Swapping side chains on an antibody Fv against a bacterial monooxygenase family protein

The target is an antibiotic biosynthesis monooxygenase family protein from Desulfobacteraceae.

Target sequence: MPVKVVIKRKFKNPDIPKISQMLVQARTNAMHEQGYISSETLRGCENPNEIVVLSMWEEKKDWDNFKDCSTRRELEAVFAEMLEAPAEAVVYRMGMGAP

Starting Fv, with VH and VL each numbered sequentially: VH: QVQLQQSDAELVKPGASVKISCKASGYTFTLYFTHWAKQKPEQGLEWIGYISLSDGDTKYNEKFKGKATLTADKSSSTAYMQLNSLTSEDSAVYFCKRLFFDHWGQGTTLTVSS VL: DIQMTQSPASLSVSVGETVTITCRASENIFDNLAWYQQKQGKSPQLLVYAAKNLEDGVPSRFSGSGSGTQYSLKINSLQSEDFGSYYCQHYFKSRHTFGGGTRLEIK

Here is the predicted structure of the unmutated complex.
């Protein structure tokens, strides 16, 4: 069952070139994990310090495996020093169930 | 400013154990991995392993399993490496480090001498 | 384990020259590579992370490049303060291996 992962980050004083390069590395790492489908990066129109990453995975367990790997966790720790508050991450199932 | 402060140099006898500390400041310690590396004089750097300060997760280079034990104390923001059954081959400078910032400890020189 | 082969082992060059140091990984590390500089008696200092991202405060004469299994560190217009040892390190799949190092000596 495919899932979509939404990660919202609000940066307190963004170094956009550095953040962009870190996000590219995160995507490169994710692309080589089992179950990766796609991702995209969005920047807030009203608050350009807000960056949202949407990713799609074949199964929730595929995201859980990547989420918990040390390479991702270490990169997330670097991001954490740059944020106003902890990143918000939410996982959604694709589609609606029968009403 | 991020700093990693290691314990002082050690002079010990073969067969003893030693515990080297690495105290972190200037960042959220529970979100970071502390890596350890060994450097002998004429030789390069060897990765020993890491410990996650947030949950105690560890990983070791197979060469150092049984030799090194990594622990952490969240309340003091301190990571520890214990080296057991010391021999002259364990004489080296040992570093703690983070991965992505220029944050290495200053090094702890261990001398194992009969 | 992923082996890192670094070359050259040592290099003697003059100030103002351009130097290239290489690292080859035994398998794809997907740009999970760092470069460090170490001065005699000091701890290593990060120069480059994620293969090509220059750490803050590192002079622009340093640059990292490469992908897959082949990576390079380039020093343009070498300065006298650039002597020392240089190491690459991969950090892919939660394991870390250093290259054998390159001793850079300034004539």
């Amino acid at each position: 069952m495919p899932v979509k992962v939404v990660i919202k980050r609000k940066f307190k004083n963004p170094d956009i070139p550095k953040i962009s390069q870190m996000l590219v590395q995160a995507r490169t790492n994710a692309m080589h994990e089992q179950g990766y489908i796609s991702s995209e990066t969005l920047r807030g129109c009203e608050n350009p310090n807000e960056i949202v990453v949407l990713s799609m995975w074949e199964e929730k367990k595929d995201w859980d495996n990547f989420k918990d790997c040390s390479t991702r966790r270490e990169l997330e720790a670097v991001f954490a020093e740059m944020l106003e508050a902890p990143a918000e991450a939410v996982v959604y199932r694709m589609g609606m169930g029968a009403p | 400013q991020v700093q990693l402060q290691q314990s002082d140099a050690e002079l010990v006898k073969p067969g003893a154990s030693v515990k080297i500390s690495c105290k972190a400041s200037g960042y959220t310690f529970t979100l970071y991995f502390t890596h350890w590396a060994k450097q002998k004089p004429e030789q390069g750097l060897e990765w020993i392993g890491y410990i996650s300060l947030s949950d105690g997760d560890t990983k070791y280079n197979e060469k150092f399993k049984g030799k090194a034990t990594l622990t952490a104390d969240k309340s003091s923001s301190t990571a520890y490496m214990q080296l057991n059954s010391l021999t002259s081959e364990d004489s080296a400078v040992y570093f703690c480090k983070r991965l992505f910032f220029d944050h290495w400890g200053q090094g702890t020189t261990l001398t194992v001498s009969s | 384990d992923i082996q890192m082969t670094q070359s050259p082992a040592s290099l003697s060059v003059s100030v103002g020259e351009t130097v290239t140091i290489t690292c080859r990984a035994s398998e794809n590390i997907f740009d999970n590579l760092a470069w460090y500089q170490q001065k005699q008696g000091k701890s290593p200092q990060l120069l480059v992370y994620a293969a090509k991202n220059l750490e803050d405060g590192v002079p622009s004469r340093f640059s990292g490049s490469g992908s897959g299994t082949q990576y390079s560190l380039k020093i343009n217009s070498l300065q006298s303060e650039d002597f020392g040892s240089y190491y690459c390190q991969h950090y892919f799949k939660s394991r870390h291996t250093f290259g054998g190092g390159t001793r850079l000596e300034i004539k």

All structures here are computer predictions, and each outcome is calculated from the modelled interface rather than measured.

1. Q: What does VH L99S do to the starting design, our first parent? A: Computed binding goes down. VH Leu99, in CDR-H3, rests against the target's Glu74, and with serine there the complex cannot be modelled reliably. Serine may be too small and polar to replace that packing, so leucine stays.

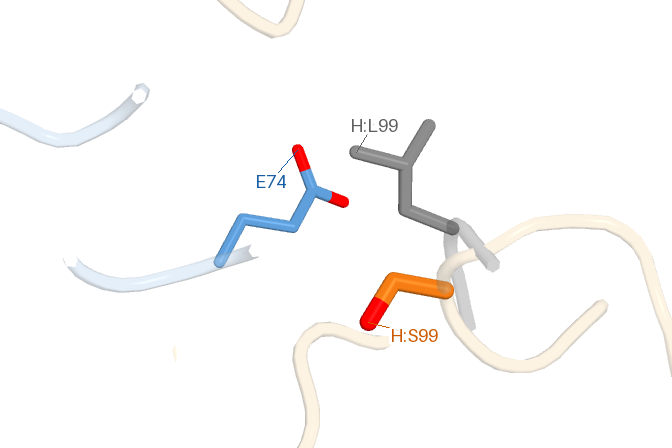
VH L99S beside target Glu74, with the old side chain in gray, the new one in orange and target residues in blue, as in all the close-ups. The close-ups each come from a single predicted structure, whose polar contacts are dashed; only those that persist from model to model count as bonds in the text.

2. Q: How does VH F33D fare? A: Predicted affinity falls sharply. The ring of VH Phe33, in CDR-H1, lies across target Ser70, Arg73 and Glu74, whereas the aspartate variant finds no trustworthy binding position. Losing a broad nonpolar surface and bringing a negative charge near Glu74 could both contribute.

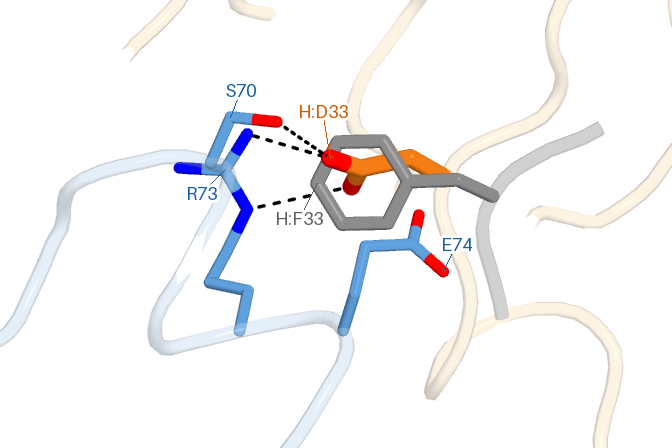
VH F33D with target Ser70, Arg73 and Glu74.

3. Q: What about VH Y32F + VL D56F? A: The pair is predicted to be neutral. VH Tyr32 touches target Ala77 and hydrogen-bonds to Glu81; phenylalanine, lacking the hydroxyl, only leans on Glu81. In CDR-L2, VL Asp56 sits near the like-charged target Asp15, while its replacement makes no lasting contact. Elsewhere, VH Tyr27 reaches target Glu81, and VH Phe100 and VL Tyr49 engage target Lys18. Gains and losses may cancel, and the parent is unchanged.

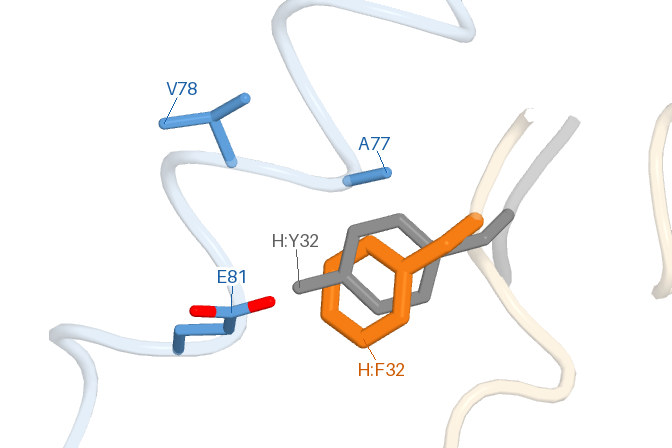
VH Y32F with target Ala77, Val78 and Glu81.

4. Q: What happens with VH T28I + VH L31F in CDR-H1? A: The variant comes out behind in the prediction. In the parent, VH Thr28 grazes target Glu81 and VH Leu31 sits against target Ala77. With both enlarged, the placement of the Fv becomes uncertain. Crowding against the helix is possible, but neither swap can be singled out.

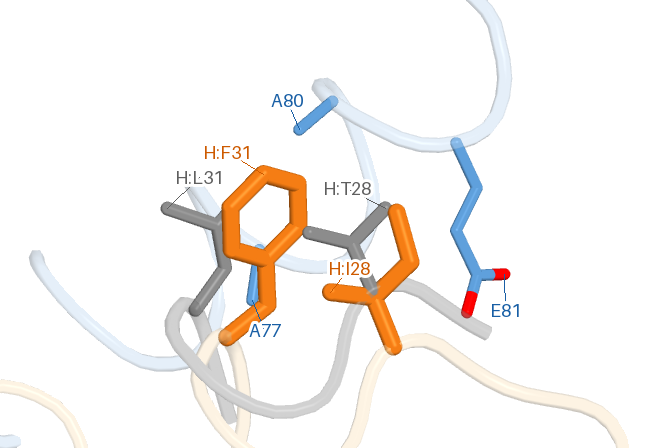
VH L31F and VH T28I with target Ala77, Ala80 and Glu81.

5. Q: Does VH D57E + VL N32S change anything? A: Computed binding holds about level. The longer acid at VH 57, in CDR-H2, keeps the salt bridge to target Arg73, while VL 32, in CDR-L1, trades a hydrogen bond with target Asn29 for one with Gln25. VH Tyr50, VL Phe30 and VL Tyr49 add contacts with target Ser70, Thr28 and Lys18, respectively. These conservative swaps seem to exchange like for like, and neither is kept.

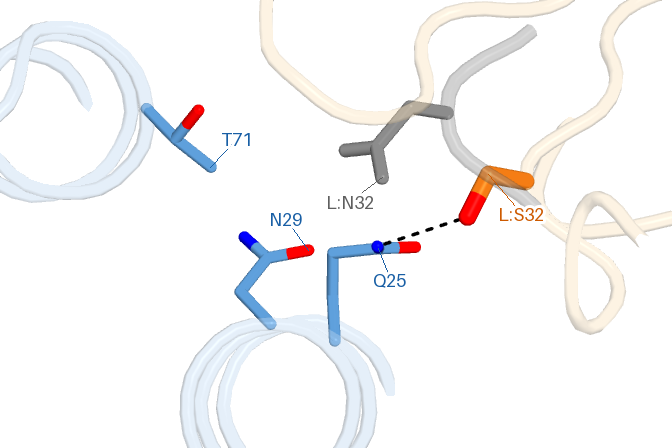
VL N32S with target Gln25, Asn29 and Thr71.

6. Q: Where does VL F30Y + VL N53I lead? A: Predicted affinity rises, and this becomes the parent. In CDR-L1, VL Tyr30 retains phenylalanine's backbone hydrogen bond to target Gln25 and its contact with His32, and also meets Thr28. In CDR-L2, VL Asn53 lies against target Gln21 alone, but isoleucine spans Lys18, Gln21 and Met22. Methionine and the carbon stems of lysine and glutamine plausibly suit a nonpolar neighbor, although the swaps share the credit. Meanwhile, VH Tyr50 gains a hydrogen bond to target Ser70, and VH Phe101 takes over packing against target Glu81 from VH Tyr32.

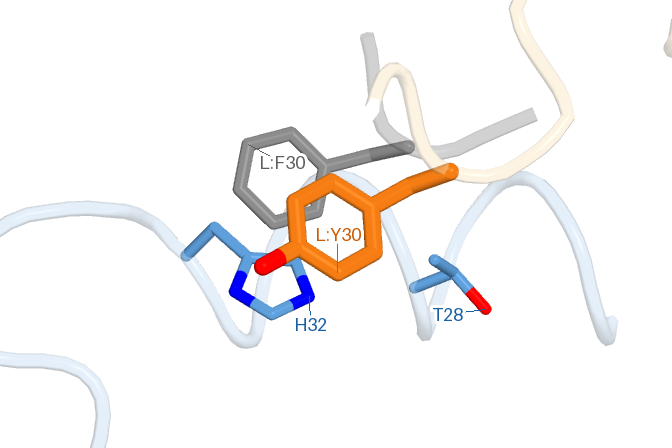
VL F30Y with target Thr28 and His32.

7. Q: What is the effect of VH F33R? A: It is predicted to be strongly deleterious. The ring's contacts with target Ser70, Arg73 and Glu74 give way to a complex too uncertain to interpret. Arginine might in principle pair with Glu74, but it would also sit near the positive Arg73. With both charges faring badly, the site appears to prefer a nonpolar side chain.

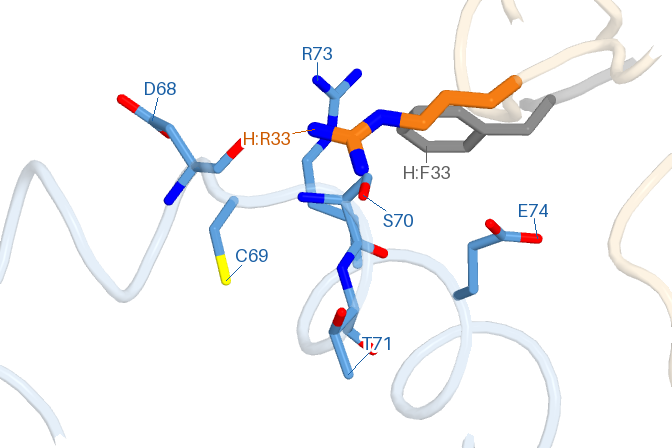
VH F33R laid onto the parent's pose, with target Asp68, Cys69, Ser70, Thr71, Arg73 and Glu74.

8. Q: And VH F101R, in CDR-H3? A: This variant is inferior by the score, and the parent stands. VH Phe101 covers target Ala77, Val78 and Glu81, while arginine offers only a salt bridge to Glu81. An ion pair competing with water probably cannot repay the loss of hydrophobic contact with alanine and valine.

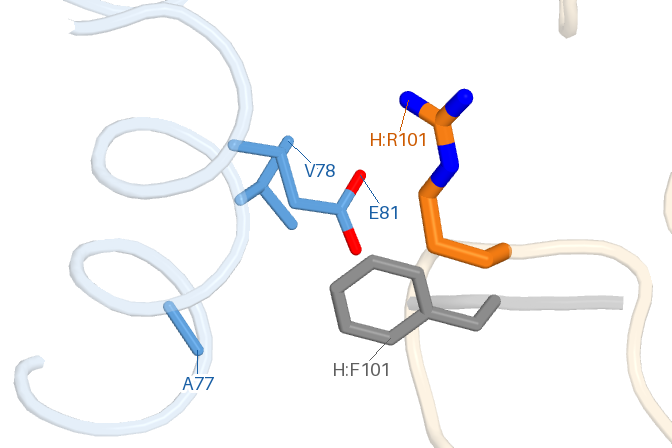
VH F101R with target Ala77, Val78 and Glu81.

9. Q: How does the neighboring swap, VH F100L, turn out? A: Computed binding goes up, and leucine is carried forward. VH Phe100 touches target Glu74, Leu75 and Val78; leucine keeps Glu74 and Val78 but lets go of Leu75. The backbone of VL Lys93 gains a hydrogen bond to target Ser70, while VH Tyr50 loses its bond there and VH His35 stops packing against target Glu74. These contacts do not readily explain the gain, though a smaller hydrophobic group may fit the helix more comfortably.

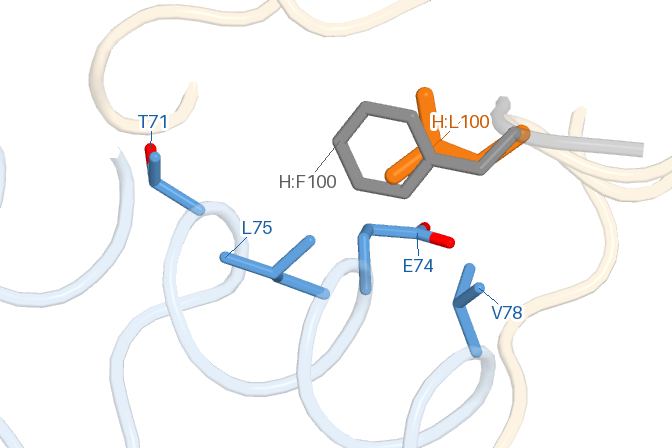
VH F100L with target Thr71, Glu74, Leu75 and Val78.

10. Q: What comes of VH S52Y + VL K52S? A: Predicted affinity hardly moves, so neither swap is adopted here. In CDR-H2, VH Ser52 hydrogen-bonds to target Arg73, whereas tyrosine lies against that side chain, and VH Ser54 loses its own bond to it. Aromatic packing may roughly compensate for the polar contacts. VL 52, in CDR-L2, only brushes target Gln21 as either lysine or serine.

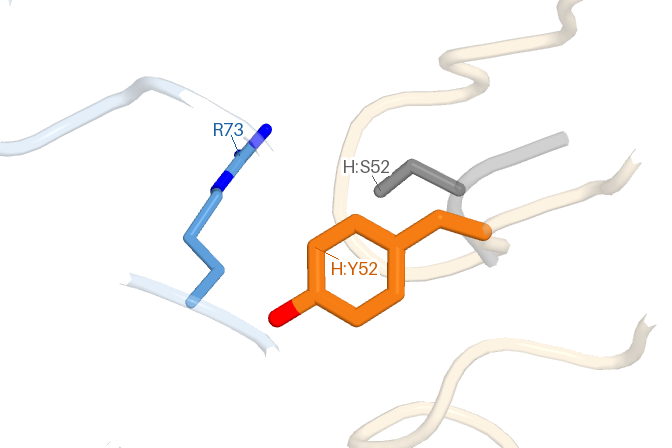
VH S52Y with target Arg73.

11. Q: What does VH F33D do in the current parent? A: It comes out far behind in the prediction, as before. The Fv shifts on the target, and in place of the ring's hold on Ser70, Arg73 and Glu74, aspartate scarcely reaches Glu74. VH Ser54 loses its hydrogen bond to target Arg73, and VL Lys93 its salt bridge to target Glu33. With both chains affected, VH Phe33 likely helps seat the whole Fv.

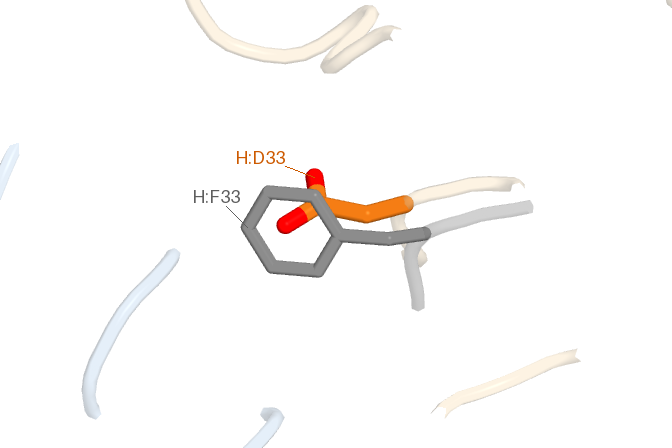
VH F33D with the old binder laid onto the new pose, where no target residue is close enough to draw.

12. Q: How about VH S52Y + VL D31G? A: The combination is superior by the score and becomes the parent. VH Tyr52 again replaces serine's hydrogen bond with packing against target Arg73, and VH Ser54 again loses its bond. VL 31, in CDR-L1, only skims target Gln25 before and after, while the framework residue VL Tyr49 gains a hydrogen bond to target Lys18. Comparison with trial 10 hints that glycine matters, perhaps by removing a charge or freeing the loop, but neither swap is tested alone.

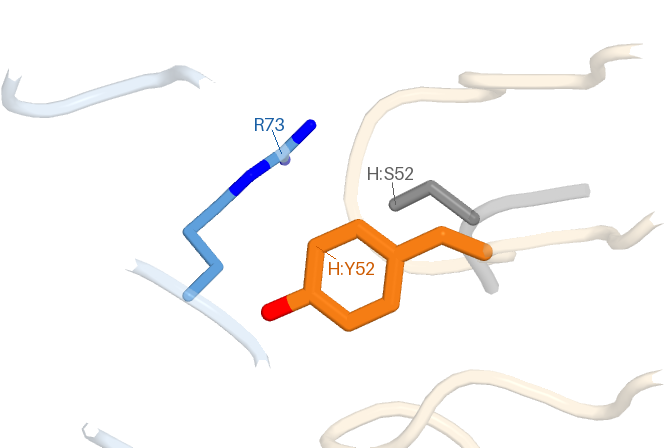
VH S52Y with target Arg73.

13. Q: What follows from VH F33L + VH L100W? A: Computed binding goes down steeply. VH Leu33 touches target Ser70, Arg73 and Glu74 just as phenylalanine does. VH Trp100 keeps leucine's contacts with target Glu74 and Val78 and adds a hydrogen bond to the Glu74 backbone, but VH Arg98 loses its salt bridge to target Glu81. The contacts hardly account for so large a drop. Tryptophan's bulk is a suspect, given trial 9, though this pair cannot establish that.

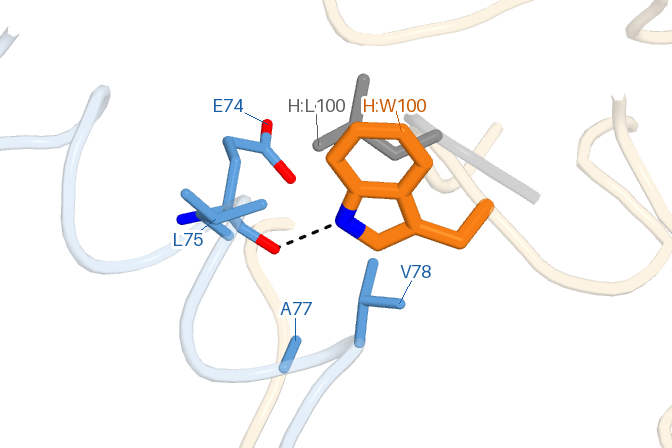
VH L100W with target Glu74, Leu75, Ala77 and Val78.

14. Q: How does VH Y32L + VL K93S compare with the parent? A: Predicted affinity falls. VH Tyr32 contacts target Ala77 and hydrogen-bonds to Glu81, but leucine keeps no dependable contact. In CDR-L3, VL Lys93 makes a salt bridge to target Glu33 and a backbone hydrogen bond to Thr71, whereas serine just grazes Ser70 and Thr71. VL Tyr49 also loses its bond to target Lys18. Both shorter side chains give up polar partners, so either could be responsible.

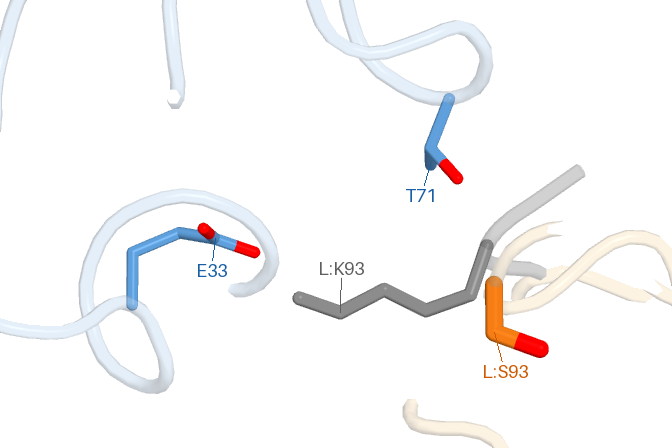
VL K93S with target Glu33 and Thr71.

15. Q: What is the result of VH F33K + VH D57Q? A: The pair is predicted to be highly deleterious. VH Lys33 touches and hydrogen-bonds to target Ser70 and forms a salt bridge with Glu74, but gives up the ring's packing against Arg73 and Glu74. VH Gln57, being uncharged, loses aspartate's salt bridge to Arg73 and finds no stable substitute. Both swaps withdraw support from that arginine, and the new polar bonds apparently cannot compensate.

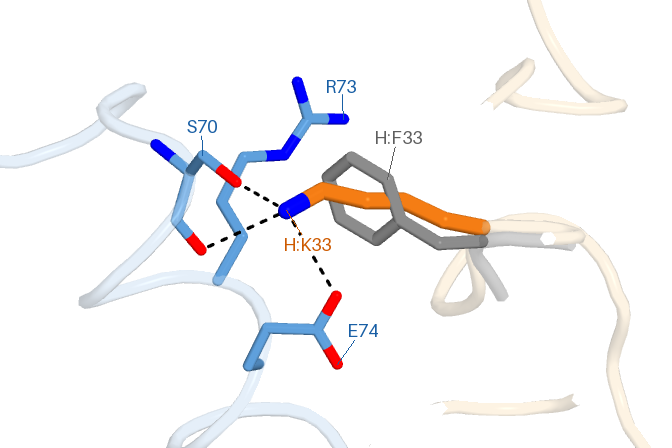
VH F33K with target Ser70, Arg73 and Glu74.

16. Q: Does VH L53P matter? A: It is predicted to be neutral and is not kept. Neither leucine nor proline at this CDR-H2 position stays in contact with the target, and the loop seems to tolerate proline's restricted backbone.

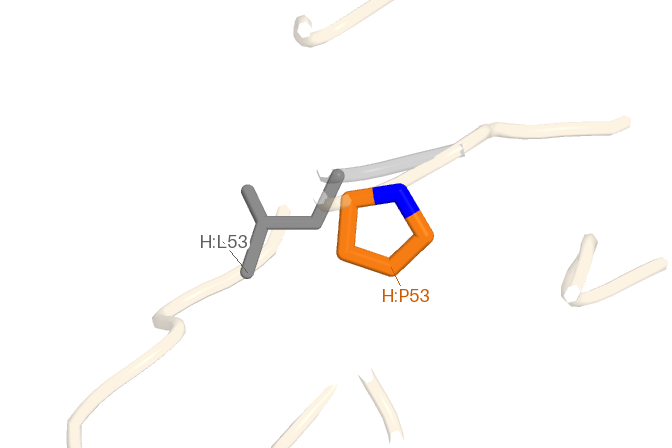
VH L53P, with no target residue near enough to draw.

17. Q: What does VH F33L + VL F92Q yield? A: Computed binding stays about the same, and the parent remains. VH Leu33 again preserves the ring's contacts with target Ser70, Arg73 and Glu74. In CDR-L3, VL Phe92 rests on target His32, while glutamine only brushes Thr71. Possibly offsetting this, VL Asn32 and VL Tyr91 gain contacts with target Thr71, and VL His96 hydrogen-bonds to target Ser70. Leucine thus looks tolerable at VH 33, which deepens the suspicion of tryptophan in trial 13.

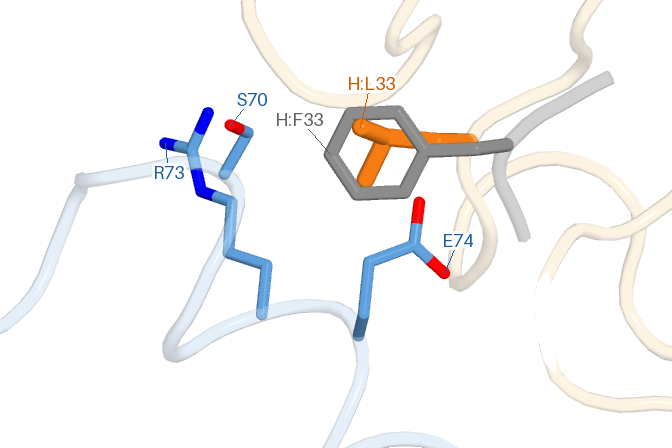
VH F33L with target Ser70, Arg73 and Glu74.

The best design overall is the one from trial 12. It carries VH S52Y + VH F100L + VL F30Y + VL D31G + VL N53I, has a confidently modelled interface, and comes out far ahead of the start in the prediction.

Final Fv: VH: QVQLQQSDAELVKPGASVKISCKASGYTFTLYFTHWAKQKPEQGLEWIGYIYLSDGDTKYNEKFKGKATLTADKSSSTAYMQLNSLTSEDSAVYFCKRLLFDHWGQGTTLTVSS VL: DIQMTQSPASLSVSVGETVTITCRASENIYGNLAWYQQKQGKSPQLLVYAAKILEDGVPSRFSGSGSGTQYSLKINSLQSEDFGSYYCQHYFKSRHTFGGGTRLEIK

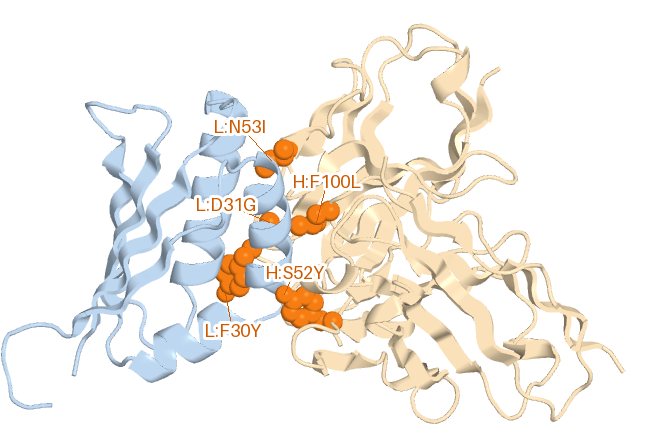
The whole final complex, with the target in pale blue, the binder in pale orange and side chains that differ from the start as orange spheres.

So what does this target want? Along its helical stretch from Ser70 to Glu81, the predictions favor nonpolar cover: phenylalanine, or possibly leucine, at VH 33, leucine at VH 99 and VH 100, and phenylalanine at VH 101. Polar partners surround that core. VH Asp55 and VH Asp57 pair with target Arg73, with glutamate apparently acceptable at VH 57 and VH Tyr52 lying alongside. VH His35 bonds to target Glu74, while VH Tyr32 and VH Arg98 engage target Glu81.

On the VL side, the favored design sets Ile53 against target Lys18, Gln21 and Met22, and Tyr30 against target Gln25, Thr28 and His32, with glycine next door at VL 31. VL Lys93 supplies a positive charge for target Glu33. Support for these choices comes from paired swaps, so their individual worth is less certain.

The predictions argue most clearly against a charge at VH 33, and also against serine at VH 99 and arginine at VH 101. More tentatively, they discourage tryptophan at VH 100, enlarging VH 28 and VH 31 together, and shortening VH Tyr32 and VL Lys93 together. In these models, a new salt bridge is a poor trade for hydrophobic packing that already fits.